# A nanobody against the loop and helices of homeodomain-only protein

The site on teleost homeodomain-only protein posed a mixed chemical problem. An N-terminal loop offered exposed backbone groups, while the neighboring helices placed nonpolar side chains beside arginines. A binder had to cover greasy surface without stranding polar groups.

Target sequence: MSANGNAALGVRLTEDQVKVLEENFTKVSKHPDETTLMLIAAECGLSEEQTAVWFRMRNAQWRKAEGLPAELGSVKD

Starting nanobody: QVQLVESGGGLVQSGDSLRLSCTASGRDFSVLALGWYRQAPGKRRELVADIGVLGSTNYADSVKGRFTISRDNTKDTVYLQMNSLKPEDTAVYYCNAQDIFTAKEYWGKGTQVTVSS

Modelled complex:
Amino acid sequence: MSANGNAALGVRLTEDQVKVLEENFTKVSKHPDETTLMLIAAECGLSEEQTAVWFRMRNAQWRKAEGLPAELGSVKD
Amino acid sequence: QVQLVESGGGLVQSGDSLRLSCTASGRDFSVLALGWYRQAPGKRRELVADIGVLGSTNYADSVKGRFTISRDNTKDTVYLQMNSLKPEDTAVYYCNAQDIFTAKEYWGKGTQVTVSS
Repeated sequence: MSANGNAALGVRLTEDQVKVLEENFTKVSKHPDETTLMLIAAECGLSEEQTAVWFRMRNAQWRKAEGLPAELGSVKD
Repeated sequence: QVQLVESGGGLVQSGDSLRLSCTASGRDFSVLALGWYRQAPGKRRELVADIGVLGSTNYADSVKGRFTISRDNTKDTVYLQMNSLKPEDTAVYYCNAQDIFTAKEYWGKGTQVTVSS
């Protein structure tokens, strides 16, 4: 990934890129295997490494939200 | 909702240095892509520098070699070190953040930088 100009896709994400990433996270797999990561990255125009980092960060966020104590409004279990 | 507060602007002389700071609140800072934009009177707002969640940086050609963007996730702060300032750098400088999970963008109110000759 050469950084000639603003080709670095990891600096900012478009709405379309986020939509693809989030849909895969929620609807397909929270832990995509190597082949699935490659396909998601290709669809988003990101490197496989950038895509893997996004999923790691998204999982950390998701686990933190699941591990927090129940709030008064969090009674749906 | 992300709130961004800039500081560090002021009046300096040509050749001086100045460091801008922008502190973010309301969201985990580590998931924000950060940037500095500027707008001079009568001109469109332009990107000065940005820094991604992966640490990659980009700079406008007019500031390369003089300005450095950095972030400190322990202080929820992004910085813009501005060296060798020129009168043409005079502008209101705005902090910008993008949440990488929603793509929503947030803007600070801006801080004035004035470089006299």

Numbering runs sequentially along each chain rather than following an antibody scheme. All structures and binding outcomes here were computed, not measured.

## CDR1 and CDR3 across the site

In simulations of the complex, the V31W+F101L variant bound more favorably than the starting sequence. In CDR1, V31 had made no stable contact, whereas W31 lay against target M57 and A60. In CDR3, L101 kept the phenylalanine's partners, target W54, M57, R58 and Q61. Binder V53 and I100 lost touch with target M57. The added aromatic surface may have helped, but the replacements were not separated. Both entered the parent sequence.

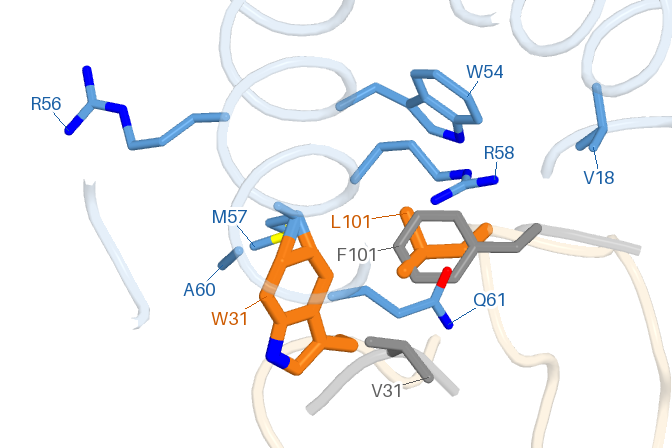
V31W+F101L near target W54, M57, A60 and Q61, with old side chains gray, new ones orange and target residues blue. These views use one predicted model apiece and draw its polar contacts as dashes; some don't hold up in repeat predictions, and the text doesn't count them.

When W31V+Q98N was introduced into the parent sequence, predicted binding declined. V31 only grazed target M57. The shorter N98 still rested on target R12 but lost glutamine's hydrogen bond to the backbone of target L13. Neighboring contacts also rearranged, so the cause was uncertain, and the pair was dropped.

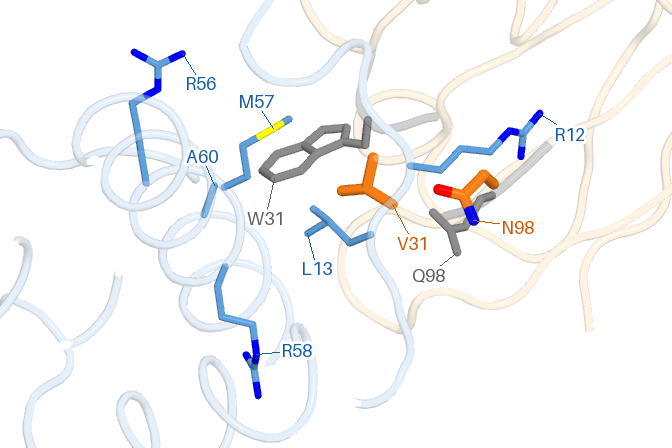
W31V+Q98N with target R12, L13, M57 and A60.

With G35Y, modelled binding improved. Glycine had scarcely reached target R12, while the tyrosine lay against target G10 and R12 and hydrogen-bonded to the G10 backbone. The pose shifted, and target R12 exchanged its contacts with binder A33 and L34 for a hydrogen bond to framework Y37. A ring with a polar tip apparently suited this loop, and Y35 was kept.

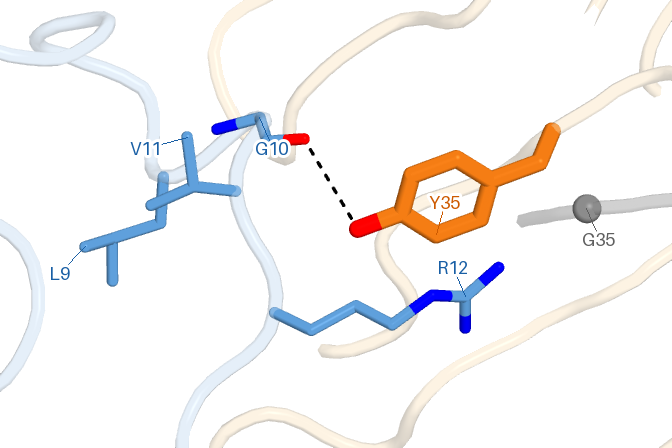
G35Y beside target G10, V11 and R12.

## The edges and center of the interface

The S30D variant was predicted to keep about the affinity of the parent sequence. Serine and aspartate alike only brushed target M57 from CDR1, which probably left the new charge with little to do. It was not adopted.

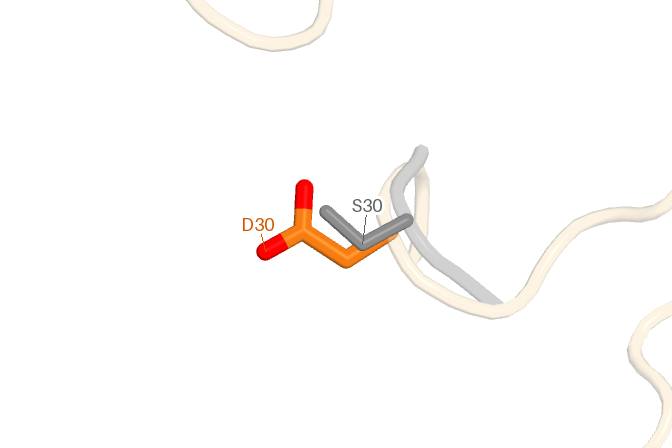
S30D, with no target residue close enough to be drawn.

Given L101W, the model expected greatly diminished binding. Leucine had nestled among target W54, M57, R58 and Q61, but tryptophan yielded no reliable pose. Since phenylalanine had also fitted here, the larger indole may have exceeded the available room. L101 stayed.

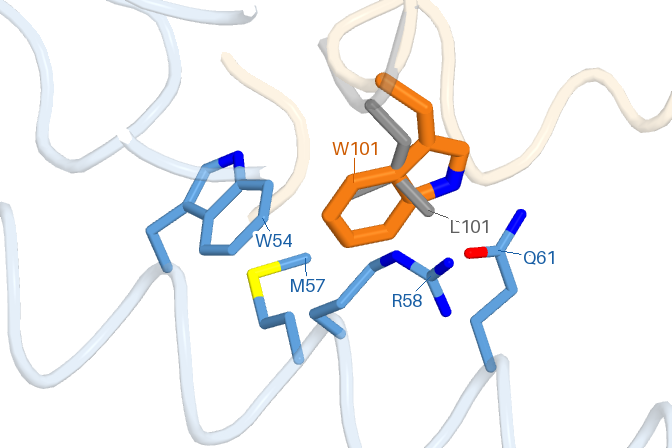
L101W among target W54, M57, R58 and Q61.

In simulations, the S56G variant bound about as favorably as the parent sequence. This CDR2 position lost its hydrogen bond to target N6, while binder A103 gained contact with target V18. The exposed bond was probably worth little, and the parent sequence was unchanged.

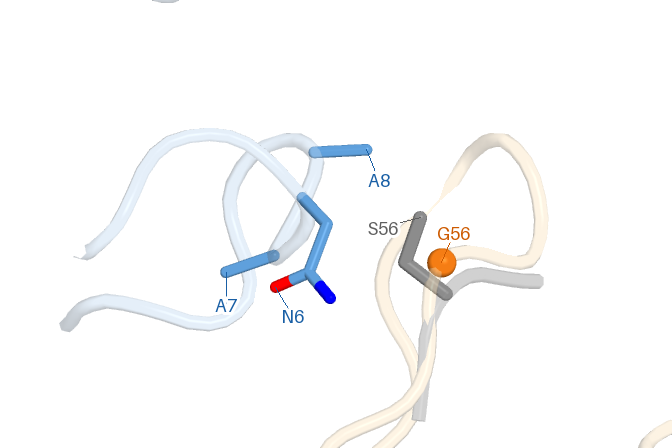
S56G near target N6, A7 and A8.

When Y35G+A103G was introduced, predicted binding declined steeply. Glycines replaced both the tyrosine on target G10 and R12 and the methyl group against target E15. The complex could not be modelled with confidence, so the damage could not be apportioned. Both were discarded.

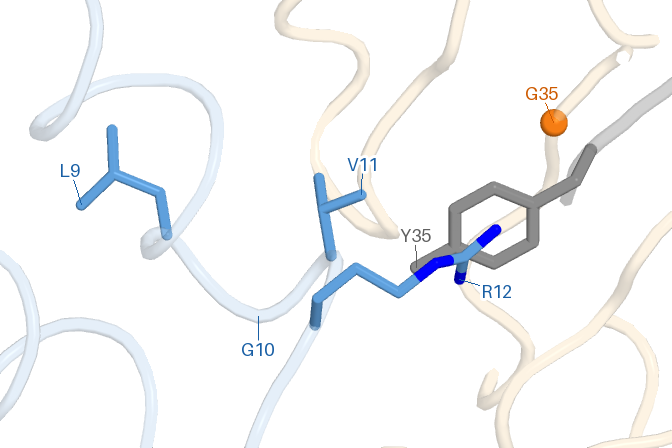
The Y35G replacement near target G10 and R12.

With Q98L+I100W, computed binding weakened sharply, and no dependable pose emerged. Leucine could not supply Q98's hydrogen bond to the backbone of target L13, and tryptophan added bulk where I100 had fitted against target L9 and M57. Either could have been responsible, and neither was kept.

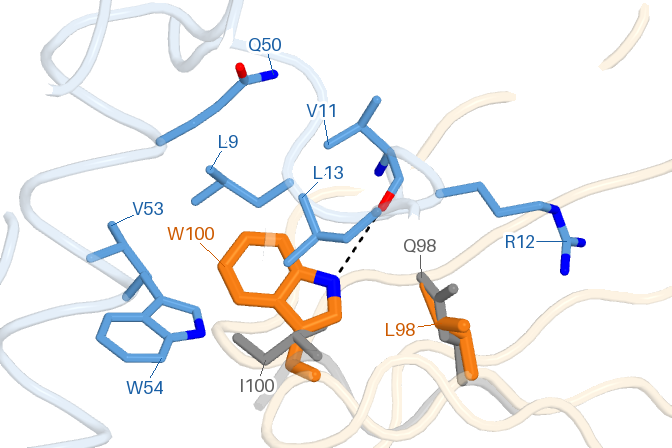
Q98L+I100W with target L9, R12, L13 and W54.

The G55Y+Q98W variant was predicted to lose much of its affinity. Binder G55 had lain just within reach of target A8, and Q98 had engaged target R12 and L13. The large rings may have crowded the loop, although no trustworthy pose was available to show it. The pair was set aside.

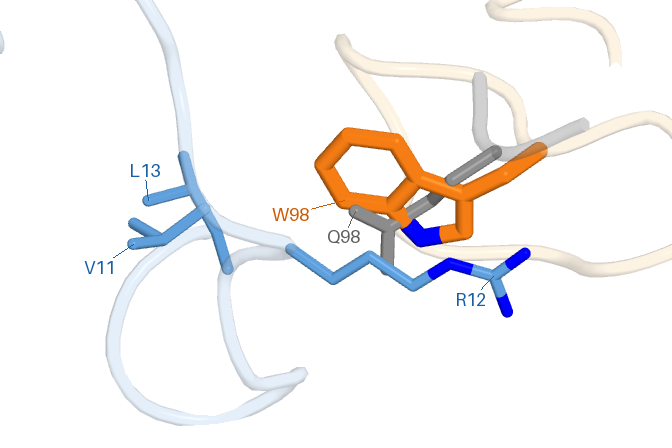
The Q98W replacement beside target V11, R12 and L13.

## Side chains facing the target's M57 helix

Given I100V, the model expected diminished binding. Valine preserved the contact with target L9 and the backbone hydrogen bond to target W54, but no longer reached target M57. Binder W31 also lost target A60. Small gains elsewhere did not compensate, suggesting that isoleucine's extra carbon mattered. I100 was retained.

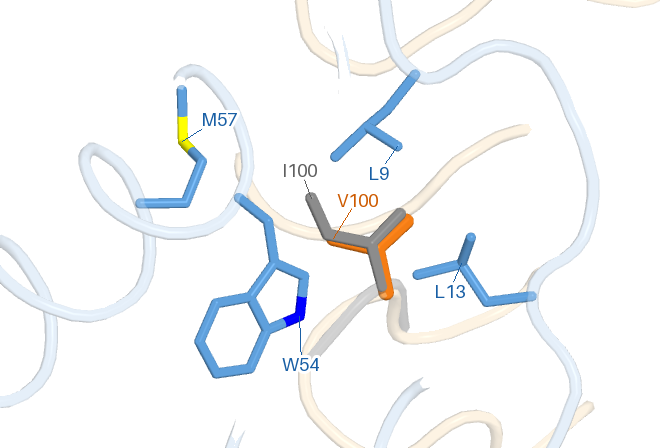
I100V with target L9, L13, W54 and M57.

In simulations, the W31V variant bound about as favorably as the parent sequence. Tryptophan had covered target M57, A60 and Q61, while valine merely skimmed M57, so the contacts did not explain the result. This hinted that N98 had caused the earlier decline, although the background had since changed. W31 stayed.

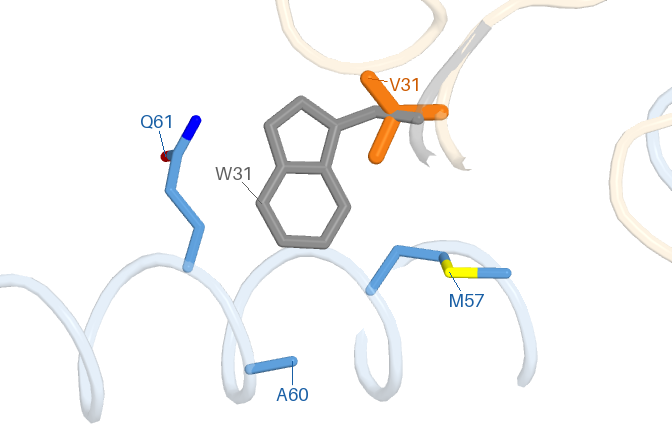
W31V facing target M57, A60 and Q61.

When S30D+L54E was introduced, predicted binding improved. D30 remained peripheral. In CDR2, L54 had touched target A8 and V53, whereas E54 lay along target V53 and M57 and formed a salt bridge with target R56. Binder I100 also settled against target W54. Because S30D alone had been neutral, the glutamate probably supplied the gain, offering both a nonpolar stem and a complementary charge. Both joined the parent sequence.

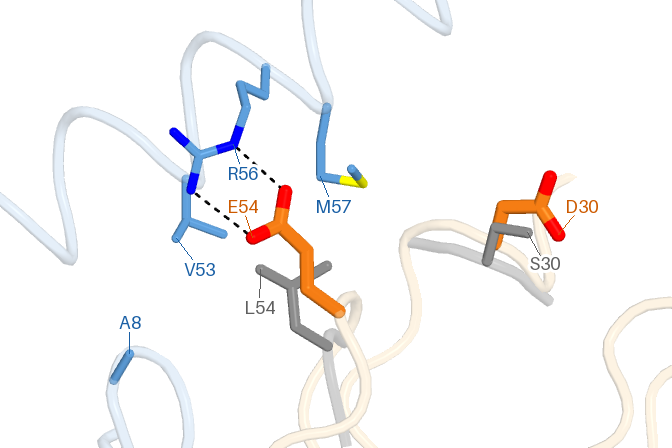
S30D+L54E with target A8, V53, R56 and M57.

With Y35G+E54L, modelled binding weakened greatly. G35 gave up target G10 and nearly all contact with target R12, and L54 kept the nonpolar contacts but lost the salt bridge to target R56. The pose shifted, and binder Y37 and E105 also released target R12. A new salt bridge from binder D28 to target K64 did not make up for this, and the pair was rejected.

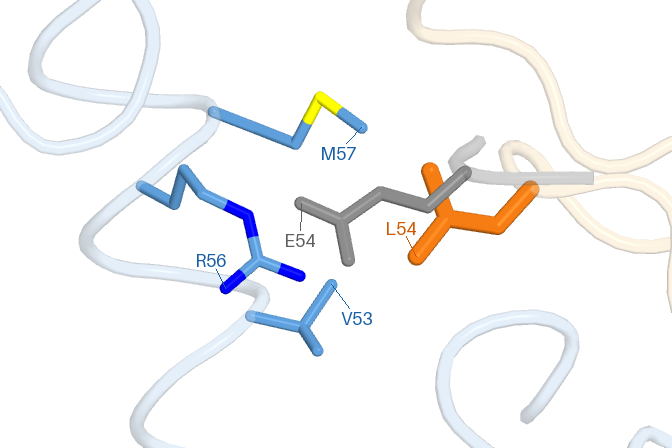
The E54L replacement beside target V53, R56 and M57.

## Contacts with the N-terminal loop and first helix

The Y35I+S56G variant was predicted to lose affinity. Isoleucine still touched target R12 but lacked tyrosine's contact and hydrogen bond with target G10. G56 lost a marginal contact with target A7 and A8, and the pose moved. S56G had been neutral in an earlier background, making the missing tyrosine the likelier cause. Neither was carried forward.

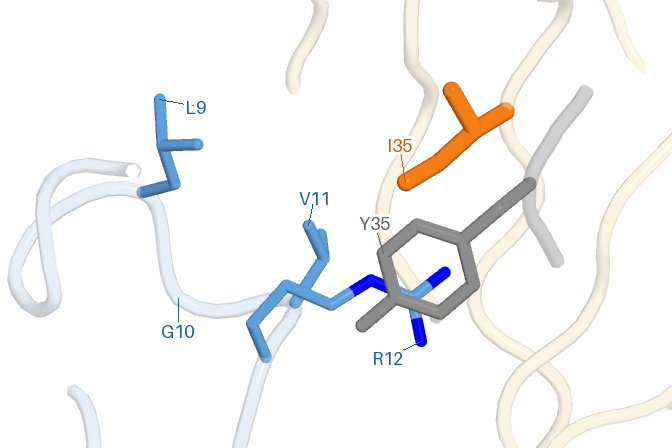
The Y35I replacement beside target G10 and R12.

Given T102M+A103Y, the model expected much diminished binding and found no convincing pose. T102 had been at the fringe of target V18, while A103 sat against target E15 and V18. That close approach may have left no space for larger side chains. Both original residues stayed.

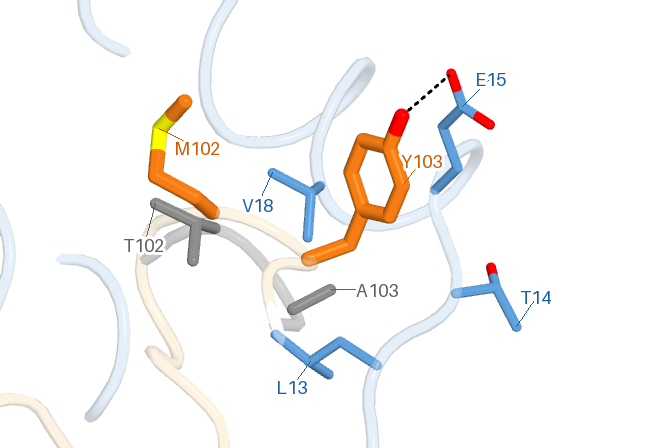
T102M+A103Y near target T14, E15 and V18.

## CDR2 and CDR3 around the target's W54 and R56

In simulations, the E54F+I100L variant bound far less favorably than the parent sequence. F54 lay against target V53, R56 and M57 but could not form a salt bridge. L100 kept its backbone hydrogen bond to target W54, yet its side chain traded that residue for target L13. Either loss could have mattered, and the pair was dropped.

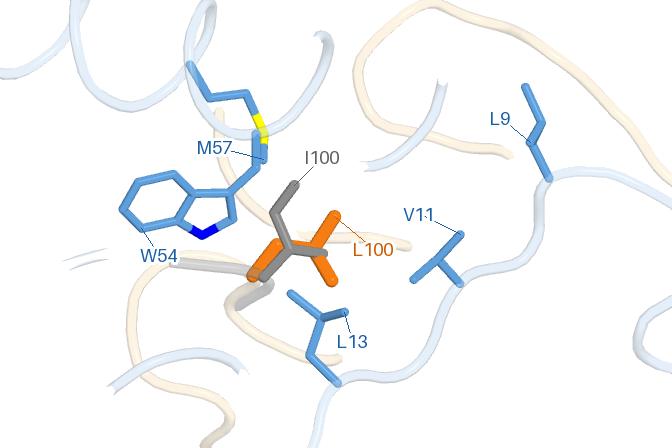
The I100L replacement among target L13, W54 and M57.

When I100M was introduced, predicted binding declined sharply. Like leucine, methionine kept the backbone hydrogen bond and touched target L13 and M57 but no longer lay against target W54. Binder E54 also lost target M57. Hydrophobicity alone seemed insufficient, and isoleucine's rigid, branched shape probably fitted better. It was kept.

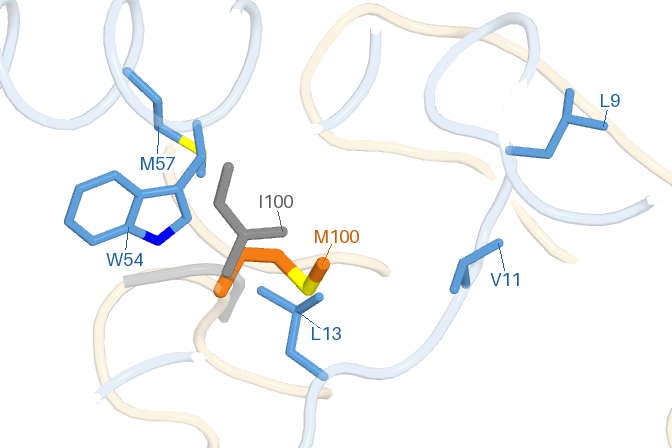
I100M among target L13, W54 and M57.

With E54Q+T102E, computed binding weakened greatly. Q54 made a neutral hydrogen bond to target R56 in place of the salt bridge and lost target M57, while binder I100 stopped resting on target W54 and M57. E102, like threonine, hardly met target V18. Loss of the charge at 54 was a plausible cause, though E102 might have been repelled by target E15. Neither was adopted.

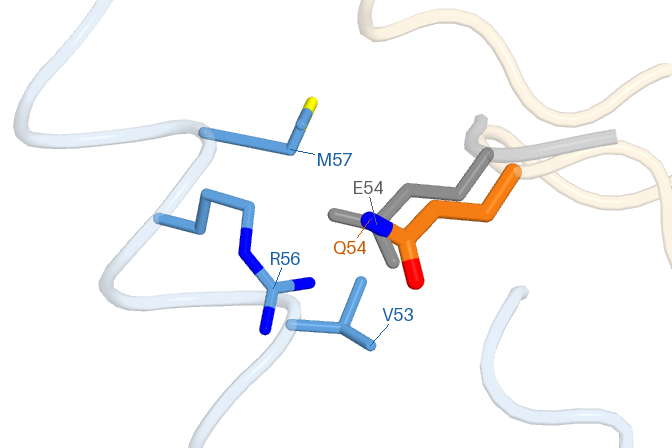
The E54Q replacement beside target V53, R56 and M57.

The V53G+E54R variant was predicted to lose much of its affinity. Binder G53 gave up valine's contact with target M57, and R54 placed a positive charge near target R56, probably turning attraction into repulsion. The bridge from binder D28 to target K64 reappeared without rescuing the variant, which was discarded.

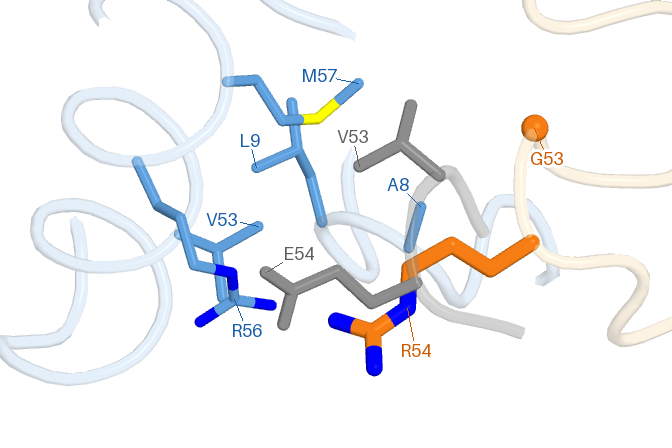
V53G+E54R with target V53, R56 and M57.

## What the target asks of a binder

The best design carried S30D+V31W+G35Y+L54E+F101L. It had a confidently modelled interface and far better predicted binding than the start.

Final nanobody: QVQLVESGGGLVQSGDSLRLSCTASGRDFDWLALYWYRQAPGKRRELVADIGVEGSTNYADSVKGRFTISRDNTKDTVYLQMNSLKPEDTAVYYCNAQDILTAKEYWGKGTQVTVSS

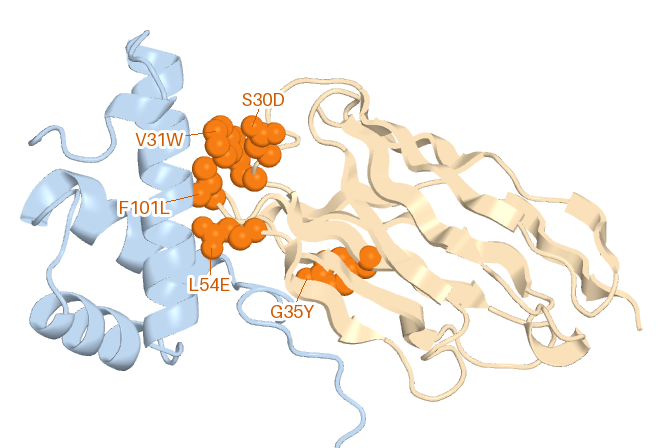
The final complex, with the target pale blue, the binder pale orange and side chains that differ from the start as orange spheres.

Along the target's loop, the predictions favored a binder tyrosine at 35 to cover G10 and R12 and bond to the backbone, and a glutamine at 98 to reach the L13 backbone. Binder Y37, N96 and E105 completed the polar surroundings of target R12.

On the helices, they favored closely fitted nonpolar side chains: isoleucine at 100 against target W54 and M57, a moderately sized residue such as leucine at 101, and probably alanine at 103. At binder position 54 they favored glutamate paired with target R56, although that position was never changed alone. Positions 30, 31 and 56 were more forgiving.

The predictions argued against tryptophan at 101 and against valine or methionine at 100. Less certainly, since the evidence came from paired replacements, they disfavored removing Y35, adding bulk at 98 or 103, and presenting a neutral or positive side chain to target R56.